A tyrosine on a strand of the target, a YugN-like family protein from Brevibacillus, lay at the centre of this binding site. The starting minibinder paired its first strand with that tyrosine's backbone and gathered hydrophobic side chains around its ring.

Target sequence: MQLECNTLVGMIQPLWYVEKTLLEQGFHRSKSQDSPTYNARIYDSSTGMTYNLQIPTRHTVPKECENEETIKIGSPYLKLKTALRTSQEDLLIPRAIKAAAEHKLAEIADYLSKPHQQTGK

Starting binder sequence: NNPRRGEIWYLIWDDKRDGLPVRDFARARIMVRKYFPGVRFRVLSILRFRHRGEDYARIRFRVR

Predicted structure:
Amino acid sequence: MQLECNTLVGMIQPLWYVEKTLLEQGFHRSKSQDSPTYNARIYDSSTGMTYNLQIPTRHTVPKECENEETIKIGSPYLKLKTALRTSQEDLLIPRAIKAAAEHKLAEIADYLSKPHQQTGK
Amino acid sequence: NNPRRGEIWYLIWDDKRDGLPVRDFARARIMVRKYFPGVRFRVLSILRFRHRGEDYARIRFRVR
Repeated sequence: MQLECNTLVGMIQPLWYVEKTLLEQGFHRSKSQDSPTYNARIYDSSTGMTYNLQIPTRHTVPKECENEETIKIGSPYLKLKTALRTSQEDLLIPRAIKAAAEHKLAEIADYLSKPHQQTGK
Repeated sequence: NNPRRGEIWYLIWDDKRDGLPVRDFARARIMVRKYFPGVRFRVLSILRFRHRGEDYARIRFRVR
């Protein structure tokens, strides 16, 4: 299920800043080929099901200096964390799980929008 | 599934189902232990939120 977070989707930030923020917020980076994807696990105590909240990224056009890598944040995705379940296409994600994921996305958007101090030296 | 050492998980608790609100770390540890028996962990934070008139707790914990 694709989630809505207009303040987060399309944001362009340095990779180190996004990764630091997401790791601090409980996301882990999937080992992927090109573009990082960040995942958080959400357990629903009422059903015993585990969900995965995915935040995909894409590399932007490299700068001529090529030292400062930046990424563009894609649309977050929430799905049941079970492998090889073809019969689960119509599973409804509980409202509480969707709400928890949306709350976390709003928190991340807020953290990434905060000014951060650069040391002058 | 299988929690792995170093992972951070979120447990969602619905106050209306069976229990008293989770508002402190002692109660949060009880809830995590109930659903993740035998797993060593540390509770990191508790966020309370409301959705459509229902109260929930989001418990953030690290698997050790």

Beside this tyrosine, Tyr43, a target helix presented Ala96, Ala99 and Ala100, followed by Lys104 and Glu107, to the binder's second and third strands. All structures and binding changes described here were computed by modelling each variant, and none was measured. Each step edited the working design, meaning the best variant up to that point, and was compared with it.

## Step 1: Position 12

According to the prediction, Ile12 to Leu made the binder worse at holding the target. On the first strand, Ile12 had nestled against target Ile42, Ile97 and Ala100 while its backbone bonded to Tyr43 and Ser45. The variant could not be placed reliably, so a poorer fit of leucine in this setting was only an inference. Ile12 stayed.

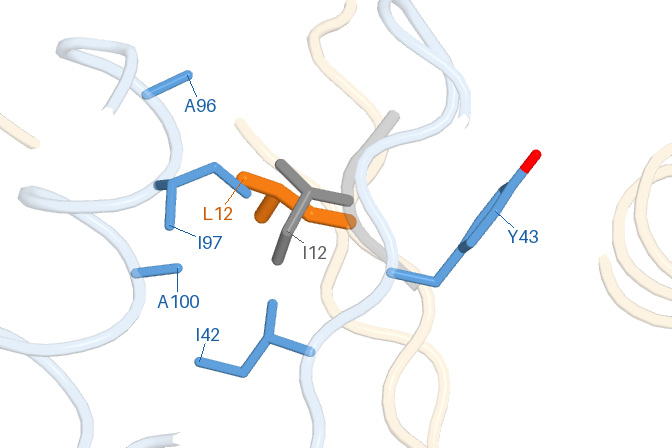
Binder Ile12 to Leu near target Ile42, Tyr43, Ile97 and Ala100, with the old side chain gray, the new one orange and target residues blue. Each close-up shows one of several predicted models, with close polar atoms joined by dashes; some don't hold up in repeat predictions, and the text doesn't count them.

## Step 2: Positions 9 and 12

With Trp9 to Arg and Ile12 to Leu, predicted binding suffered greatly. Binder Trp9 had rested against target Arg41, Tyr43 and Thr50, and no dependable arrangement emerged for the variant. Replacing a broad ring with a positive charge near Arg41 may have added to the cost of the leucine. Both edits were dropped.

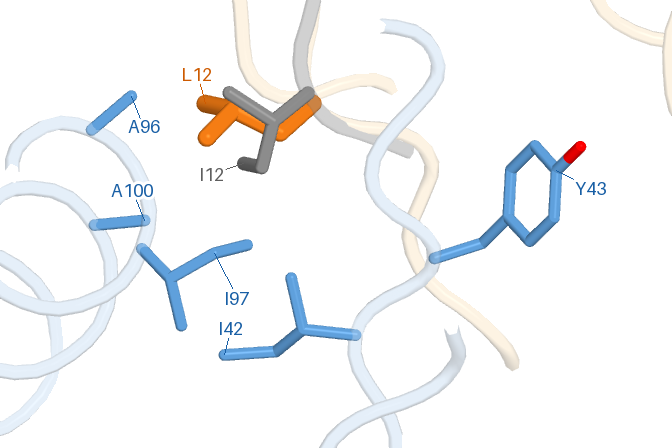
Binder Ile12 to Leu among target Ile42, Tyr43, Ala96, Ile97 and Ala100.

## Step 3: Positions 11 and 17

Leu11 to His with Arg17 to Tyr yielded a binder expected to grip the target much less firmly. Binder Leu11 had touched target Tyr43 and Ser45, and the loop residue Arg17 had touched target Ser46. A more polar neighbour might suit Tyr43 poorly, but the new geometry was uncertain and neither edit was isolated. Neither was kept.

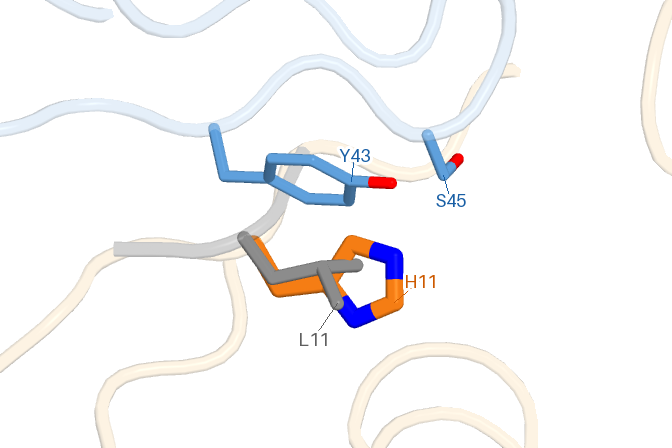
Binder Leu11 to His beside target Tyr43 and Ser45.

## Step 4: Positions 12 and 17

Carrying Ile12 to Phe and Arg17 to Leu, the modelled complex appeared far less stable, and the pair was set aside. No trustworthy contacts could be read. The phenyl ring may have been too bulky for the space that isoleucine had filled between target Ile42, Ile97 and Ala100.

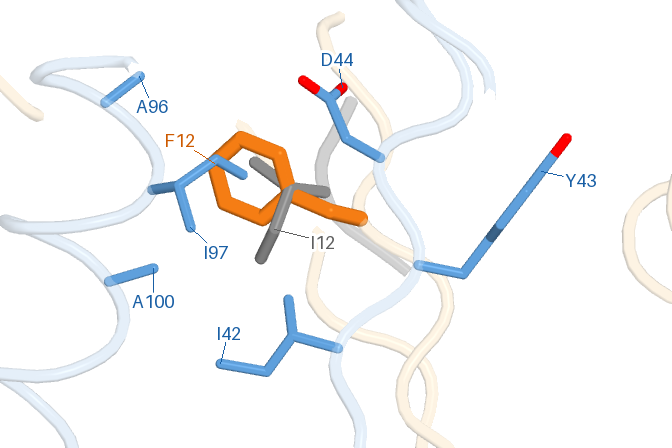
Binder Ile12 to Phe near target Ile42, Asp44, Ile97 and Ala100.

## Step 5: Positions 8 and 47

The variant with Ile8 to Leu and Leu47 to Glu looked like a worse binder in the prediction. Binder Ile8 had leaned on target Gly26, while Leu47, on the second strand, had only grazed target Glu107. Repulsion between the glutamates was plausible, but the complex was too uncertain to show it. The working design was unchanged.

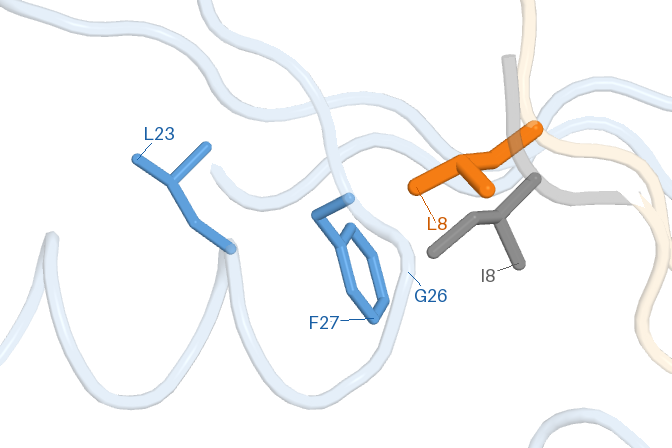
Binder Ile8 to Leu near target Leu23, Gly26 and Phe27.

## Step 6: Positions 49 and 58

By the prediction, Phe49 to Trp with Arg58 to Tyr made the binder no better or worse at holding the target. Binder Phe49 had covered target Ala99, Ala100 and His103, of which tryptophan retained only Ala100. Tyr58 replaced a salt bridge to target Glu107 with hydrogen bonds to Lys104 and Glu107. Contacts with target Arg95 and Gln25 lapsed elsewhere, so gains and losses may have cancelled. Neither edit was retained.

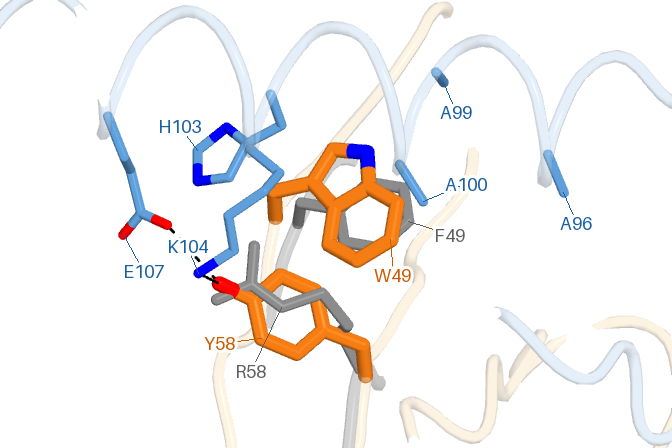
Binder Phe49 to Trp and Arg58 to Tyr along target Ala99, Ala100, His103, Lys104 and Glu107.

## Step 7: Position 58

With Arg58 to Leu, predicted binding improved. On the third strand, arginine had formed a salt bridge with target Glu107 but also sat near the like charge of Lys104. Leucine instead lay against target Ala100 and Lys104, suggesting that nonpolar contact and relief of repulsion outweighed the lost bridge. Binder Asn1 also gained a hydrogen bond to target Thr50, and binder Tyr10 reached target Ala40. Leu58 entered the working design.

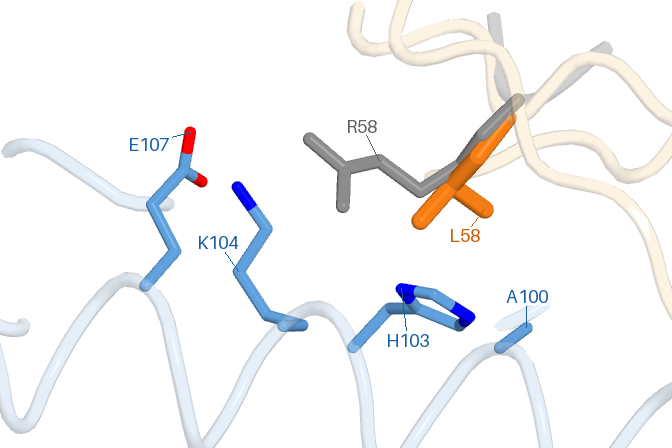
Binder Arg58 to Leu facing target Ala100, His103, Lys104 and Glu107.

## Step 8: Position 11

Leu11 to Met yielded a binder predicted to grip about as firmly as the working design. Methionine met target Tyr43 and Ser45 just as leucine had, consistent with one medium-sized hydrophobic side chain standing in for another. Leu11 remained.

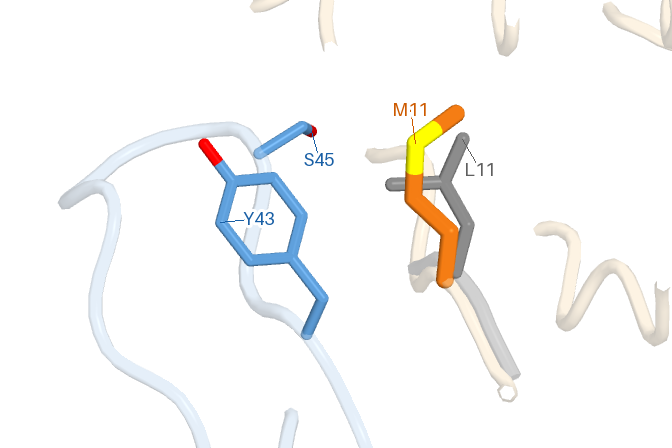
Binder Leu11 to Met beside target Tyr43 and Ser45.

## Step 9: Position 17

Carrying Arg17 to Leu, the computed complex appeared about as stable as before. Leucine preserved the binder loop's contact with target Ser46 but lost arginine's hydrogen bond to it, which therefore seemed to contribute little. The edit was not adopted.

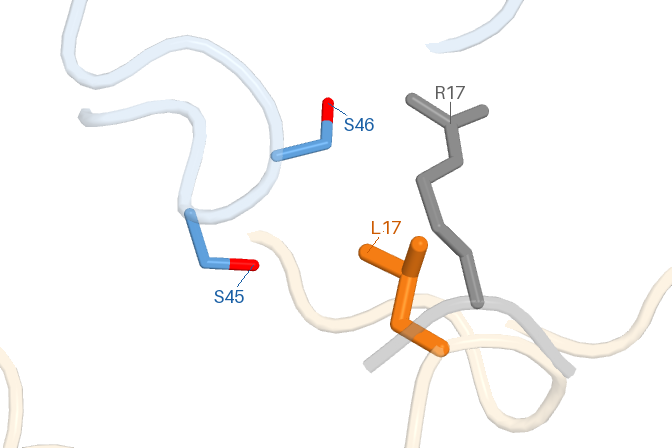
Binder Arg17 to Leu near target Ser45 and Ser46.

## Step 10: Position 58

The Leu58 to Tyr variant looked like a far worse binder in the prediction. Leucine had fitted against target Ala100 and Lys104, whereas the tyrosine variant had no reliable placement. Tyrosine had matched arginine in step 6, alongside Trp49, but the smaller, nonpolar leucine apparently suited this helix face better and was kept.

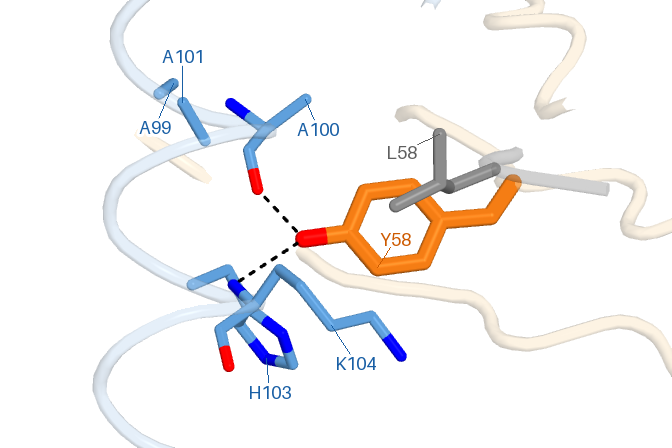
Binder Leu58 to Tyr facing target Ala100, His103 and Lys104.

## Step 11: Positions 7 and 49

According to the prediction, Glu7 to Lys with Phe49 to Trp made the binder much worse at holding the target. Binder Glu7 had formed a salt bridge with target Arg41, and Phe49 had lain along the target helix. The new contacts were unresolved. Charge reversal beside Arg41 was a likely cost, although tryptophan could also have contributed. Both edits were discarded.

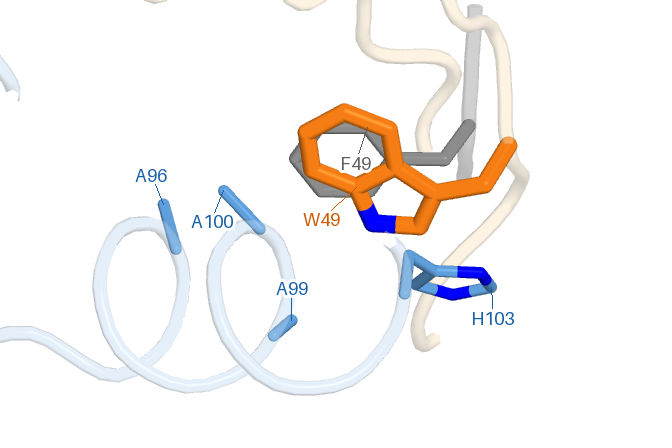
Binder Phe49 to Trp over target Ala96, Ala99, Ala100 and His103.

## Step 12: Position 11

With Leu11 to Ile, predicted binding was essentially unaffected. Isoleucine maintained the contacts with target Tyr43 and Ser45, so the exact shape of the hydrophobic side chain again seemed unimportant here. The working design retained leucine.

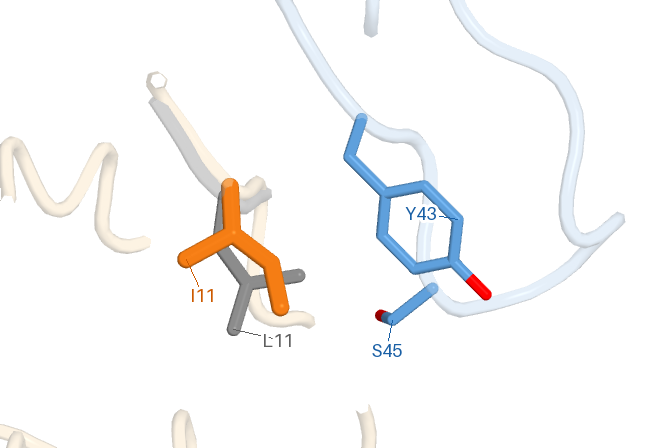
Binder Leu11 to Ile beside target Tyr43 and Ser45.

## Step 13: Positions 12 and 14

Ile12 to Leu with Asp14 to Asn yielded a binder expected to grip far more firmly, and both edits were carried forward. Leu12 exchanged contact with target Ile42 for Ala96, kept Ile97 and Ala100, and restored a backbone pairing with Ser45 that the working design had lost. Binder residue 14 only brushed Ser45 before and after, and binder Asn1 lost its bond to target Thr50.

Leucine alone had fared worse in step 1, so the gain presumably depended on Asn14, on the Leu58 now present, or on both. Removing a negative charge may have helped, but the contacts did not establish this.

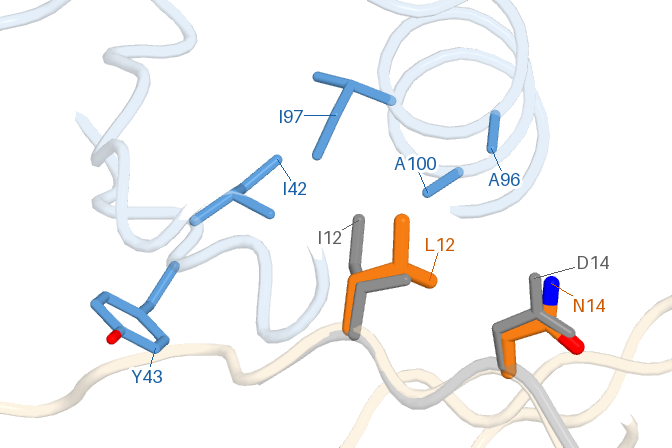
Binder Ile12 to Leu and Asp14 to Asn, with target Ile42, Tyr43, Ala96, Ile97 and Ala100.

## Step 14: Positions 12 and 56

Carrying Leu12 to Tyr and Tyr56 to Phe, the modelled complex appeared much less stable. Tyr12 reached target Asp44 but lost the backbone pairing with Ser45. On the third strand, Phe56 gave up tyrosine's contact with target Ala96, and binder Leu58 parted from target Lys104. A large ring at position 12 may have wedged the surfaces apart, though the edits were not separated. Neither was kept.

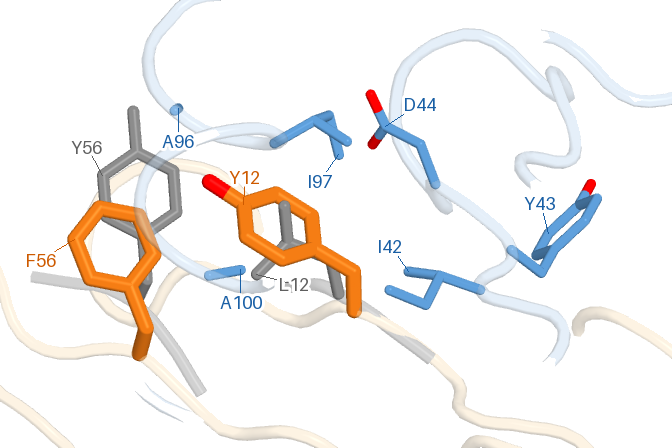
Binder Leu12 to Tyr and Tyr56 to Phe, with target Tyr43, Asp44, Ala96, Ile97 and Ala100.

## Step 15: Positions 11 and 60

The variant with Leu11 to Arg and Arg60 to Lys looked like a far worse binder when modelled, and was dropped. Arg11 still touched target Tyr43 but no longer Ser45, which also lost a hydrogen bond from binder Arg17. Lys60 preserved arginine's bond to the target Glu24 backbone and its contact with Gln25. This pointed tentatively to the new charge at position 11.

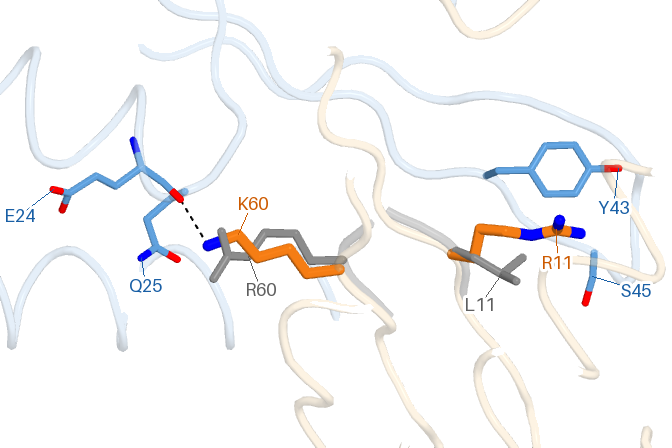
Binder Leu11 to Arg and Arg60 to Lys, with target Glu24, Gln25, Tyr43 and Ser45.

## Step 16: Position 13

By the prediction, Trp13 to Val made the binder better at holding the target. Tryptophan had pressed against target Ser45, which valine scarcely reached, and binder Leu11 and Arg17 also lost contacts with that serine. However, target Arg41 gained close contact with binder Glu7 and a hydrogen bond to the binder's Ile8 backbone. Valine favors strand conformations and may have let the first strand settle better. It joined the working design.

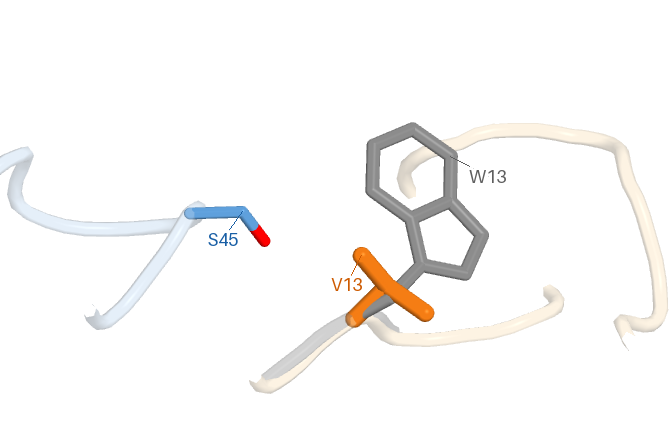
Binder Trp13 to Val beside target Ser45.

## Step 17: Position 52

With Arg52 to Trp, computed binding stayed about the same. The binder's loop arginine had lain against target Arg95 despite their like charges, and tryptophan kept the contact without the charge. That repulsion seemed to cost little, perhaps because water screened it. Arg52 remained.

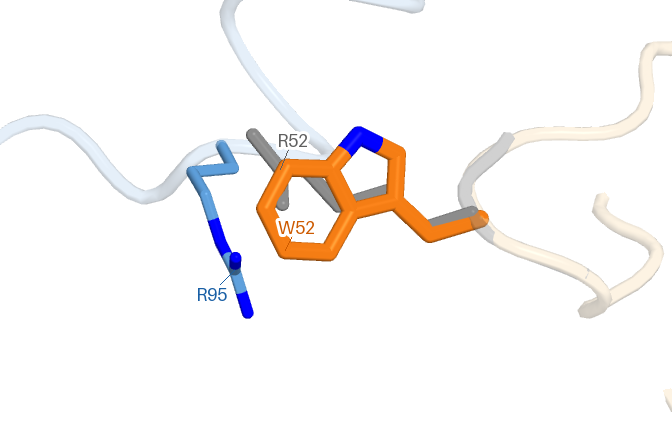
Binder Arg52 to Trp beside target Arg95.

## Step 18: Position 10

Tyr10 to Ala yielded a binder predicted to grip less firmly. Tyrosine had hydrogen-bonded to the target Gln25 backbone and touched Gln25, Ala40, Ile42 and Lys104. Alanine retained only the Ile42 contact and the backbone pairing with target Arg41 and Tyr43, while the Arg41 contacts gained in step 16 disappeared. The ring thus appeared to supply support that strand pairing could not replace, and Tyr10 was kept.

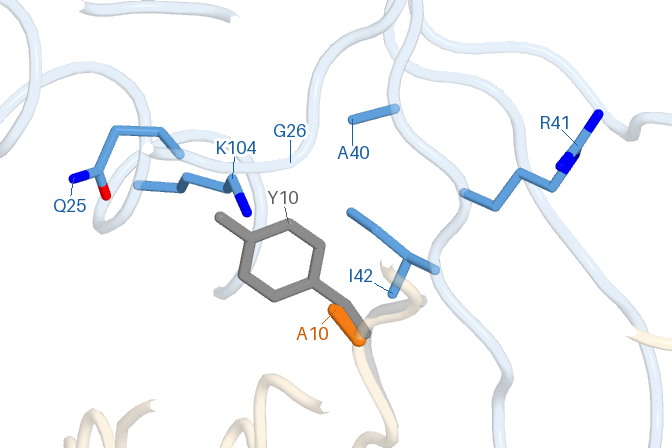
Binder Tyr10 to Ala among target Gln25, Ala40, Arg41, Ile42 and Lys104.

## The resulting design

The best design overall came from step 16 and was predicted to bind far better than the start. It carried Ile12 to Leu, Trp13 to Val, Asp14 to Asn and Arg58 to Leu.

Final binder sequence: NNPRRGEIWYLLVNDKRDGLPVRDFARARIMVRKYFPGVRFRVLSILRFRHRGEDYALIRFRVR

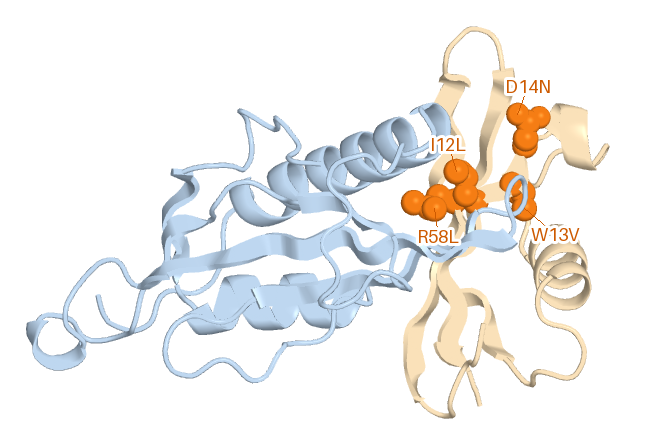
The whole final complex, with the target pale blue, the binder pale orange and side chains that differ from the start as orange spheres.

The predictions favored a binder strand whose positions 10 and 12 paired with the backbone of target Arg41, Tyr43 and Ser45. Along it, the preferred design had an acid at 7 for Arg41, tryptophan at 9 against Tyr43, and tyrosine at 10 reaching from Gln25 to Lys104. Leucine, isoleucine and methionine served alike at 11, and valine outperformed tryptophan at 13. Position 12 suited a branched aliphatic residue, with leucine favored in the company of Asn14 and Leu58.

Against the target's alanine-rich helix, the predictions favored leucine at binder position 58, alongside the aromatic Phe49 and Tyr56. Binder loop positions 17 and 52 each tolerated a hydrophobic replacement. The clearest changes to avoid were removing the ring at 10 and replacing leucine with tyrosine at 58. On the less direct evidence of paired edits, the predictions also disfavored aromatic rings at 12, histidine or arginine at 11, and like charges facing target Arg41 or Glu107.